Researcher: The target is an FAD-binding domain-containing protein from Actinomycetes, possibly just one domain of it: MTATLVVGAGIAGCAVARVLRRRGLDVTIVERRLEPPRSGTALNLPGNAVRALRSLGIDAGPHLSAFPIRRREYRSATDRLLFSVDEAGFWSGVAESWCVSHAELGAELARGLDVRFGTRVLGIDDGAGDGPSTVTFEDGTRRSYDLVVGADGIRSVVRGIVSPAVPAPSVMTPGSWRLVTADPGVEHWTAWTGRRGTFLLIPMGGGRAYGYASTSRGEPVDTDPEWLRRTFGGFPRPVRETVGAVLAGDGRLHHAPVEELRTDRWHRGGVVVVGDAAHATGPVWAQGAAMALEDAVVLGETMALPGTTAEKLDRWERRRRPRVEHVQAATDRMSRIAALPDRLLRLTTPLAGPRSYRAAYRPLRATP

The starting design is a 78-residue minibinder: DEELFRRLRDAFRDEMGDDFGDEEDDFLRDAVRLILRFIRNTDADDEDADRRFKREFEDRFRRFRNNPIYKHLMDVFF

The predicted pose of the binder on its target:
Amino acid sequence: MTATLVVGAGIAGCAVARVLRRRGLDVTIVERRLEPPRSGTALNLPGNAVRALRSLGIDAGPHLSAFPIRRREYRSATDRLLFSVDEAGFWSGVAESWCVSHAELGAELARGLDVRFGTRVLGIDDGAGDGPSTVTFEDGTRRSYDLVVGADGIRSVVRGIVSPAVPAPSVMTPGSWRLVTADPGVEHWTAWTGRRGTFLLIPMGGGRAYGYASTSRGEPVDTDPEWLRRTFGGFPRPVRETVGAVLAGDGRLHHAPVEELRTDRWHRGGVVVVGDAAHATGPVWAQGAAMALEDAVVLGETMALPGTTAEKLDRWERRRRPRVEHVQAATDRMSRIAALPDRLLRLTTPLAGPRSYRAAYRPLRATP
Amino acid sequence: DEELFRRLRDAFRDEMGDDFGDEEDDFLRDAVRLILRFIRNTDADDEDADRRFKREFEDRFRRFRNNPIYKHLMDVFF
């Protein structure tokens, strides 16, 4: 039985712990926070993410309310429809896309796991990739593991063992706003894009909607939430009403930078990084959680094969890297497009948009 | 559509200033014509057609590959 440590109890960590326990590994999962985070935000889960959840044994139900995303509308800041996507048709045969509460999904992934909260990893000695790793915890305890999985996010400590010389994550934009508030009456996933920013609204059901707001060109995003009013005050009524409601204290509002990470290695010996610890990317294709969930699904498959732990992790990285790099390349392309003059974007987006959507998502229909 | 070309030409001329000359005008006209013909005659779900069109576009306009117009059209359409 492979002694396994999972570092971090977010989406990636819980998904990995769940799948590896199911494969008969001896899994310990630790989280430096004293209790689960109380996130008030939501997640857009495209069809490949939902397929990965279902393969982990998680589906919509009493403990996970899932609002189907059947159509996307891409609109200008003046509410002109630029193009739309039949999302239900596109993901047919794969899985329905969802909007879900972040907290509900986290709780479902953690169900049945004994997460050791308040437990911080200080160091890992992997013996230069030869044999078990020795992990030192903040309380001075030392333990050996055959497999160490870093699911400890973009500030990963575990990544320091795997890629010690690789630069820190790069900042795509210094800020973004996520929110959940009263639904202003949007029926579908709707993005409005203007010169200064993009505002996304997704209905969640139950009279609530999930919103995401950021700049279009990497301009500073003030940590003062009045930035939302200054940036989106000229946008269509659903956006103005959402901004007004959240600034009046209705709902939850969260500010964070948008960062990305590219490294030359995701494993060394018996130490591996997954999710944002390996490959954080911007949110334009809503693939962060998807790639983390797929990492877990594939890790369960490769750990069931014969070979040394290092050989299994090498197979895992060889399967995962092309798919993640596709998402990162598709994200890069959208960053370059966003830098184009607004008049060029308005003229070309109705023609190019549907193909751009398909180019980003079509490869992800295939099983990871 | 001649109106789309004219509007794109005006937008690129505004962005590029003196760097937009007769070669850029001719290139843009040809590129827009080819893109519109492809979009009108090809199913958006046909990945093989997309790859063939991208290759055709790259081959036909190779001498412009460092031109800002080429880079913008590649980012937007390919």

What is the site like?

Modeller: It is a mostly helical stretch of the target from Arg333 to Arg362. Ile337, Leu340, Pro341, Leu344, Leu347, Thr348, Leu351 and Ala352 offer a largely nonpolar surface, while Arg333, Arg336, Arg343, Arg355, Arg358 and Arg362 supply positive charge. All the structures and binding outcomes here are computed predictions, with no measurements behind them.

Researcher: What does p.Leu4Val + p.Asp75Gly do to the binder?

Modeller: Predicted binding is about the same. In helix 1, Leu4 only grazes the target, as does valine. In helix 4, Gly75 keeps the backbone hydrogen bond to target Arg333 but loses aspartate's packing and salt bridge with Arg336. Binder His72 gains contacts with target Leu344 and Thr348, which may compensate. The starting sequence remains the working design.

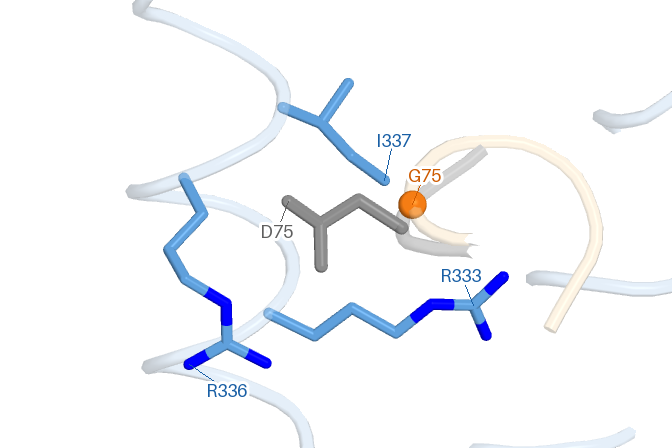
Binder p.Asp75Gly, with the old side chain in gray, the new residue in orange and target Arg333, Arg336 and Ile337 in blue. In every panel, a dashed line is a polar contact in that particular model; a bond that most other predictions lack is treated as absent in the text.

Researcher: And p.Phe77Met?

Modeller: That substitution is expected to hurt. Phe77, in helix 4, rests against target Thr348, Leu351 and Ala352, whereas methionine merely brushes Arg333. A flexible chain probably fills this patch less well than a broad ring, so Phe77 stays.

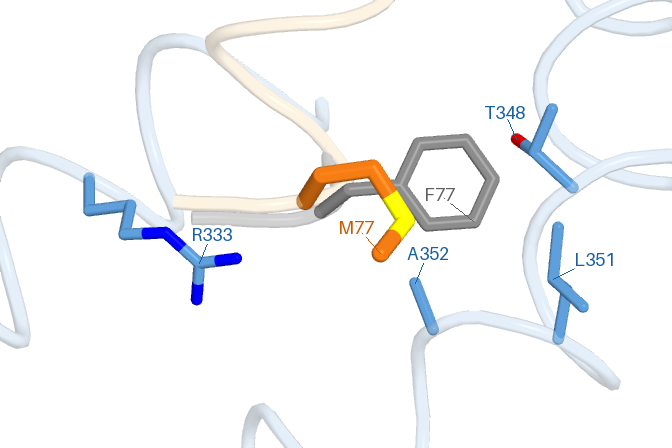
Binder p.Phe77Met with target Arg333, Thr348, Leu351 and Ala352.

Researcher: How does p.Ile39Asp fare?

Modeller: Predicted binding is weaker. Ile39, in helix 2, lightly touches target Leu351 and Arg355. The variant cannot be placed reliably, so its contacts are unknown, but a carboxylate beside a leucine may be costly to strip of water. Isoleucine is kept.

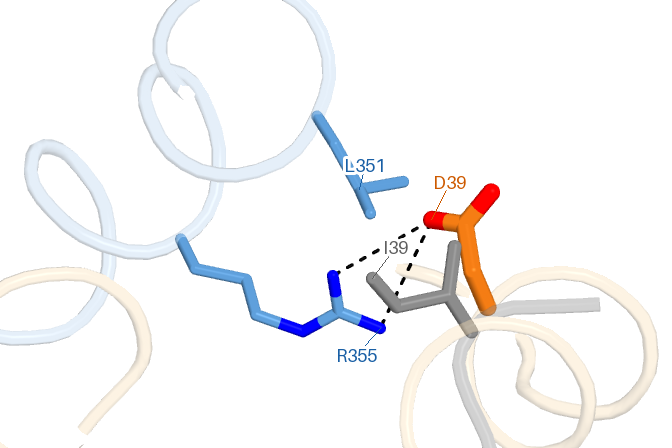
Binder p.Ile39Asp with target Leu351 and Arg355.

Researcher: What about p.Phe78Tyr?

Modeller: It is predicted to diminish binding and is dropped. The binder's terminal Phe78 has only a glancing contact with target Arg333, and the tyrosine variant has no dependable modelled arrangement. The contacts don't explain why an added hydroxyl matters.

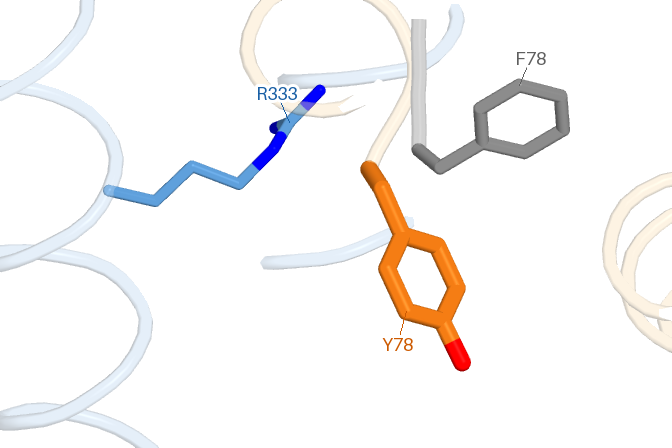
Binder p.Phe78Tyr with target Arg333.

Researcher: What happens with p.Phe12Lys?

Modeller: Predicted binding is far weaker. Phe12, in helix 1, lies against target Leu344, and where the lysine variant sits is uncertain. Putting a charge in place of the ring plausibly spoils a hydrophobic contact and might also disturb the binder's own core. Phe12 remains.

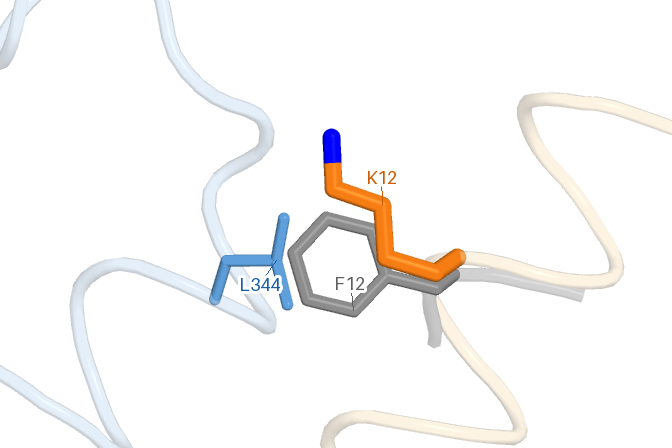
Binder p.Phe12Lys with target Leu344.

Researcher: And the trial of p.Arg7Glu?

Modeller: It is predicted to boost binding, and Glu7 enters the working design. Both side chains lean on target Leu347 from helix 1, so the contacts show no clear cause. Exchanging a positive charge for a negative one may suit this arginine-rich site.

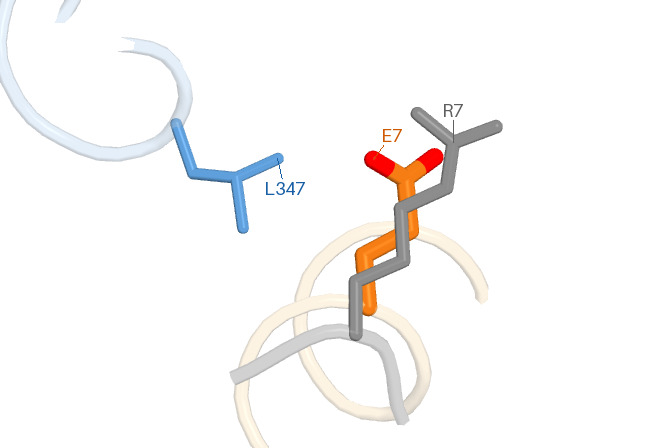
Binder p.Arg7Glu with target Leu347.

Researcher: What does p.Asp75Leu do?

Modeller: This is expected to help, and it is carried forward. Leu75 preserves the backbone hydrogen bond to target Arg333 and the packing against Arg336, and also reaches Ile337 and Leu340. The added nonpolar contact seems to outweigh losing both the Arg336 salt bridge and binder Thr42's hydrogen bond to target Arg355. The earlier glycine trial also suggests that this bridge is dispensable.

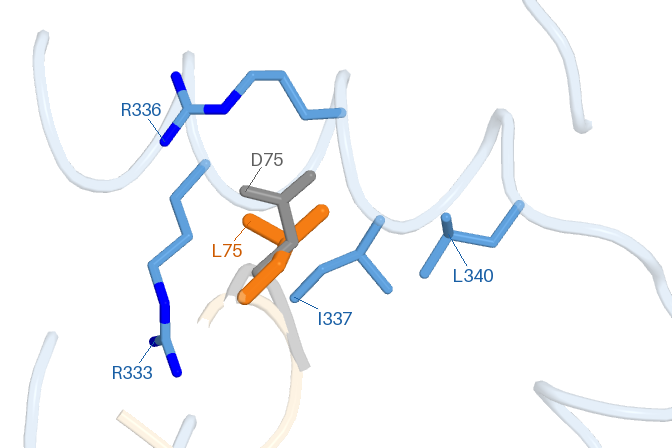
Binder p.Asp75Leu with target Arg333, Arg336, Ile337 and Leu340.

Researcher: How about p.Leu8Thr?

Modeller: Predicted binding is weaker than for the working design, which keeps Leu8. That helix 1 leucine presses against target Leu347, while the shorter, more polar threonine only skims Leu344 and Leu347, probably for lack of reach. Binder Asp45 also loses its salt bridge to target Arg362.

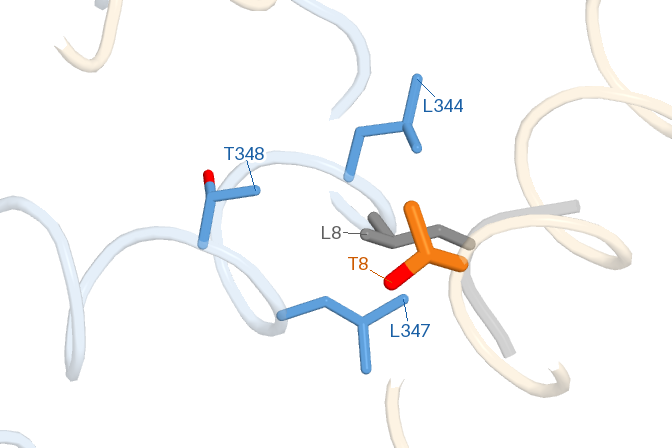
Binder p.Leu8Thr with target Leu344, Leu347 and Thr348.

Researcher: And p.Ala11Gln?

Modeller: The substitution is predicted to diminish binding. Ala11, in helix 1, nestles against target Arg343 and Leu344, and glutamine retains only Arg343. Binder Asp14 loses its salt bridge to target Arg343, and binder Glu15 its contact with target Pro341, although binder Leu4 and Thr42 gain contacts. The larger side chain may push this end of the helix away. Alanine stays.

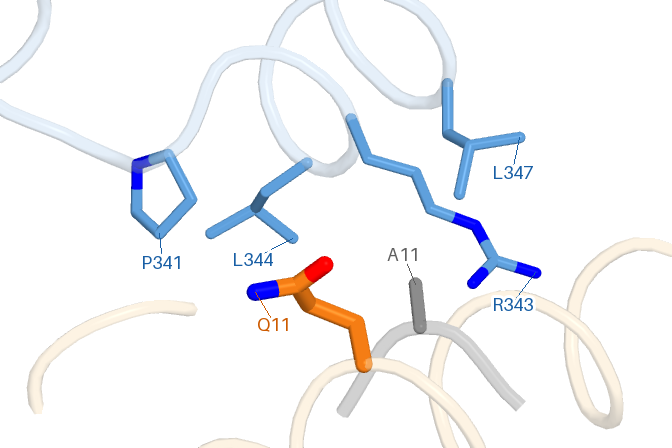
Binder p.Ala11Gln with target Pro341, Arg343, Leu344 and Leu347.

Researcher: What comes of p.Phe38His + p.His72Phe?

Modeller: Predicted binding is stronger, and both join the working design. In helix 4, His72 by now contacts target Leu340 and Leu344, and phenylalanine adds Thr348. In helix 2, Phe38's packing against target Arg355 dwindles to a light touch with histidine. Elsewhere, binder Leu4 and Ile39 settle against target Leu347 and Leu351 respectively, and binder Thr42 regains its hydrogen bond. A more hydrophobic ring at 72 plausibly suits the leucines, but neither substitution is tested alone, so the credit belongs to the pair.

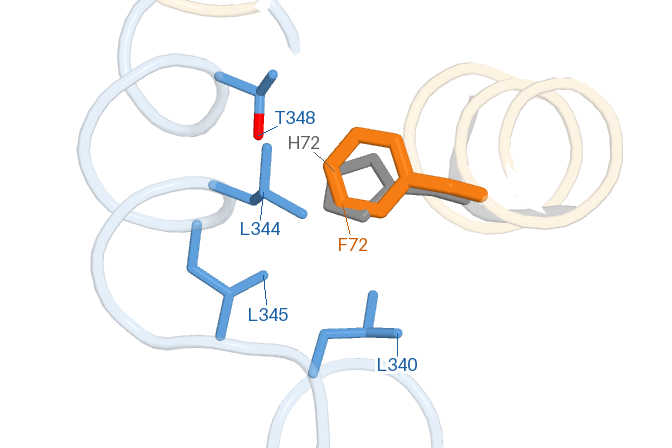
Binder p.His72Phe with target Leu340, Leu344, Leu345 and Thr348.

Researcher: What about the reversal, p.Glu7Arg?

Modeller: Predicted binding hardly changes, so Glu7 is retained. In the working design it now forms a salt bridge with target Arg343 as well as contacting Leu347, and arginine keeps only the Leu347 contact. Why losing the bridge costs so little is unclear. Glutamate's earlier advantage may depend on the rest of the interface.

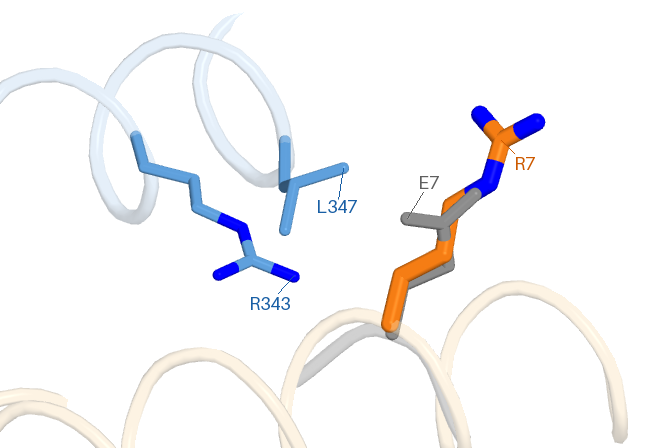
Binder p.Glu7Arg with target Arg343 and Leu347.

Researcher: How does p.Ala11Gly + p.Ile39Tyr fare?

Modeller: The pair is expected neither to help nor to hurt, and is not adopted. Glycine keeps only a trace of alanine's contacts with target Arg343 and Leu344. Tyrosine maintains isoleucine's contact with target Leu351 and adds Arg355. A loss and a gain may cancel, or both substitutions may matter little.

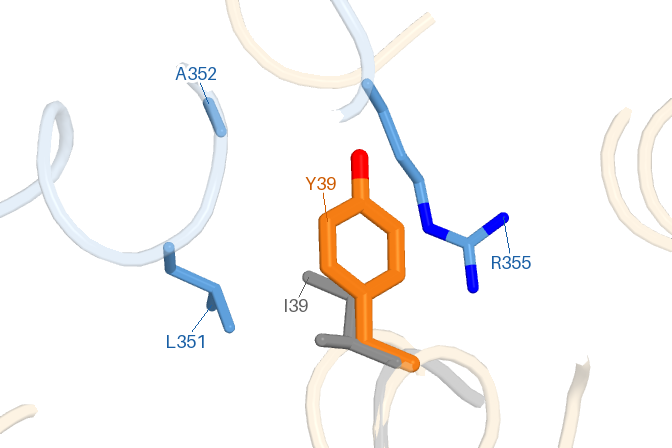
Binder p.Ile39Tyr with target Leu351, Ala352 and Arg355.

Researcher: And p.Leu8Ser?

Modeller: It is predicted to diminish binding greatly, so leucine stays. Leu8 now lies against target Leu347 and Thr348, whereas serine just grazes Leu344. Despite gains elsewhere, binder Ala11, Phe12 and Glu15 lose their respective contacts with target Arg343, Leu344 and Pro341. Together with the threonine trial, this suggests that a bulky nonpolar residue here seats helix 1.

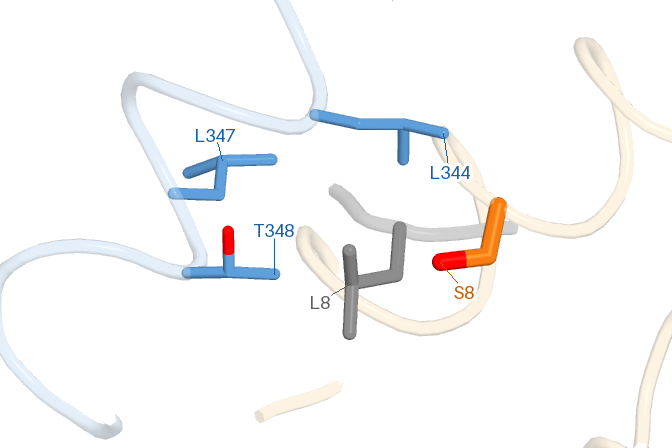
Binder p.Leu8Ser with target Leu344, Leu347 and Thr348.

Researcher: Which design comes out best overall?

Modeller: The one carrying p.Arg7Glu + p.Phe38His + p.His72Phe + p.Asp75Leu. Its predicted binding is far stronger than the starting design's, and its interface is modelled with confidence. Its sequence is: DEELFRELRDAFRDEMGDDFGDEEDDFLRDAVRLILRHIRNTDADDEDADRRFKREFEDRFRRFRNNPIYKFLMLVFF

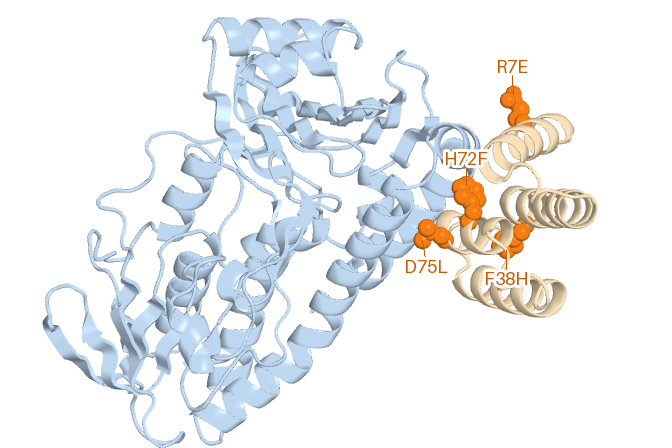
The whole final complex, with the target in pale blue, the binder in pale orange and the side chains that differ from the start as orange spheres.

Researcher: So what does this target want from a binder?

Modeller: The predictions favor hydrophobic cover for the target's leucine-rich surface. On binder helix 1, that means bulky nonpolar Leu8 and Phe12 against target Leu347 and Leu344, with a small residue at 11. On helix 4, they favor aromatic Phe77 over target Thr348, Leu351 and Ala352, and Leu75 reaching Ile337 and Leu340, even at the price of a salt bridge. Binder Phe72 extends that cover, though it is supported only in combination with His38.

Around this center, binder acids meet target arginines in the modelled complex: Asp14 with Arg343, Asp50 with Arg355, Asp45 with Arg358 and Arg362, and Glu47 with Arg362. None of those is tested by substitution, and the benefit of Glu7 is inconsistent.

In the binder, the predictions argue against small polar residues at 8, lysine at 12, glutamine's bulk at 11, methionine at 77 and tyrosine at 78. They also favor an uncharged, bulky side chain over aspartate at 39, so a nearby target arginine is not reason enough to add an acid.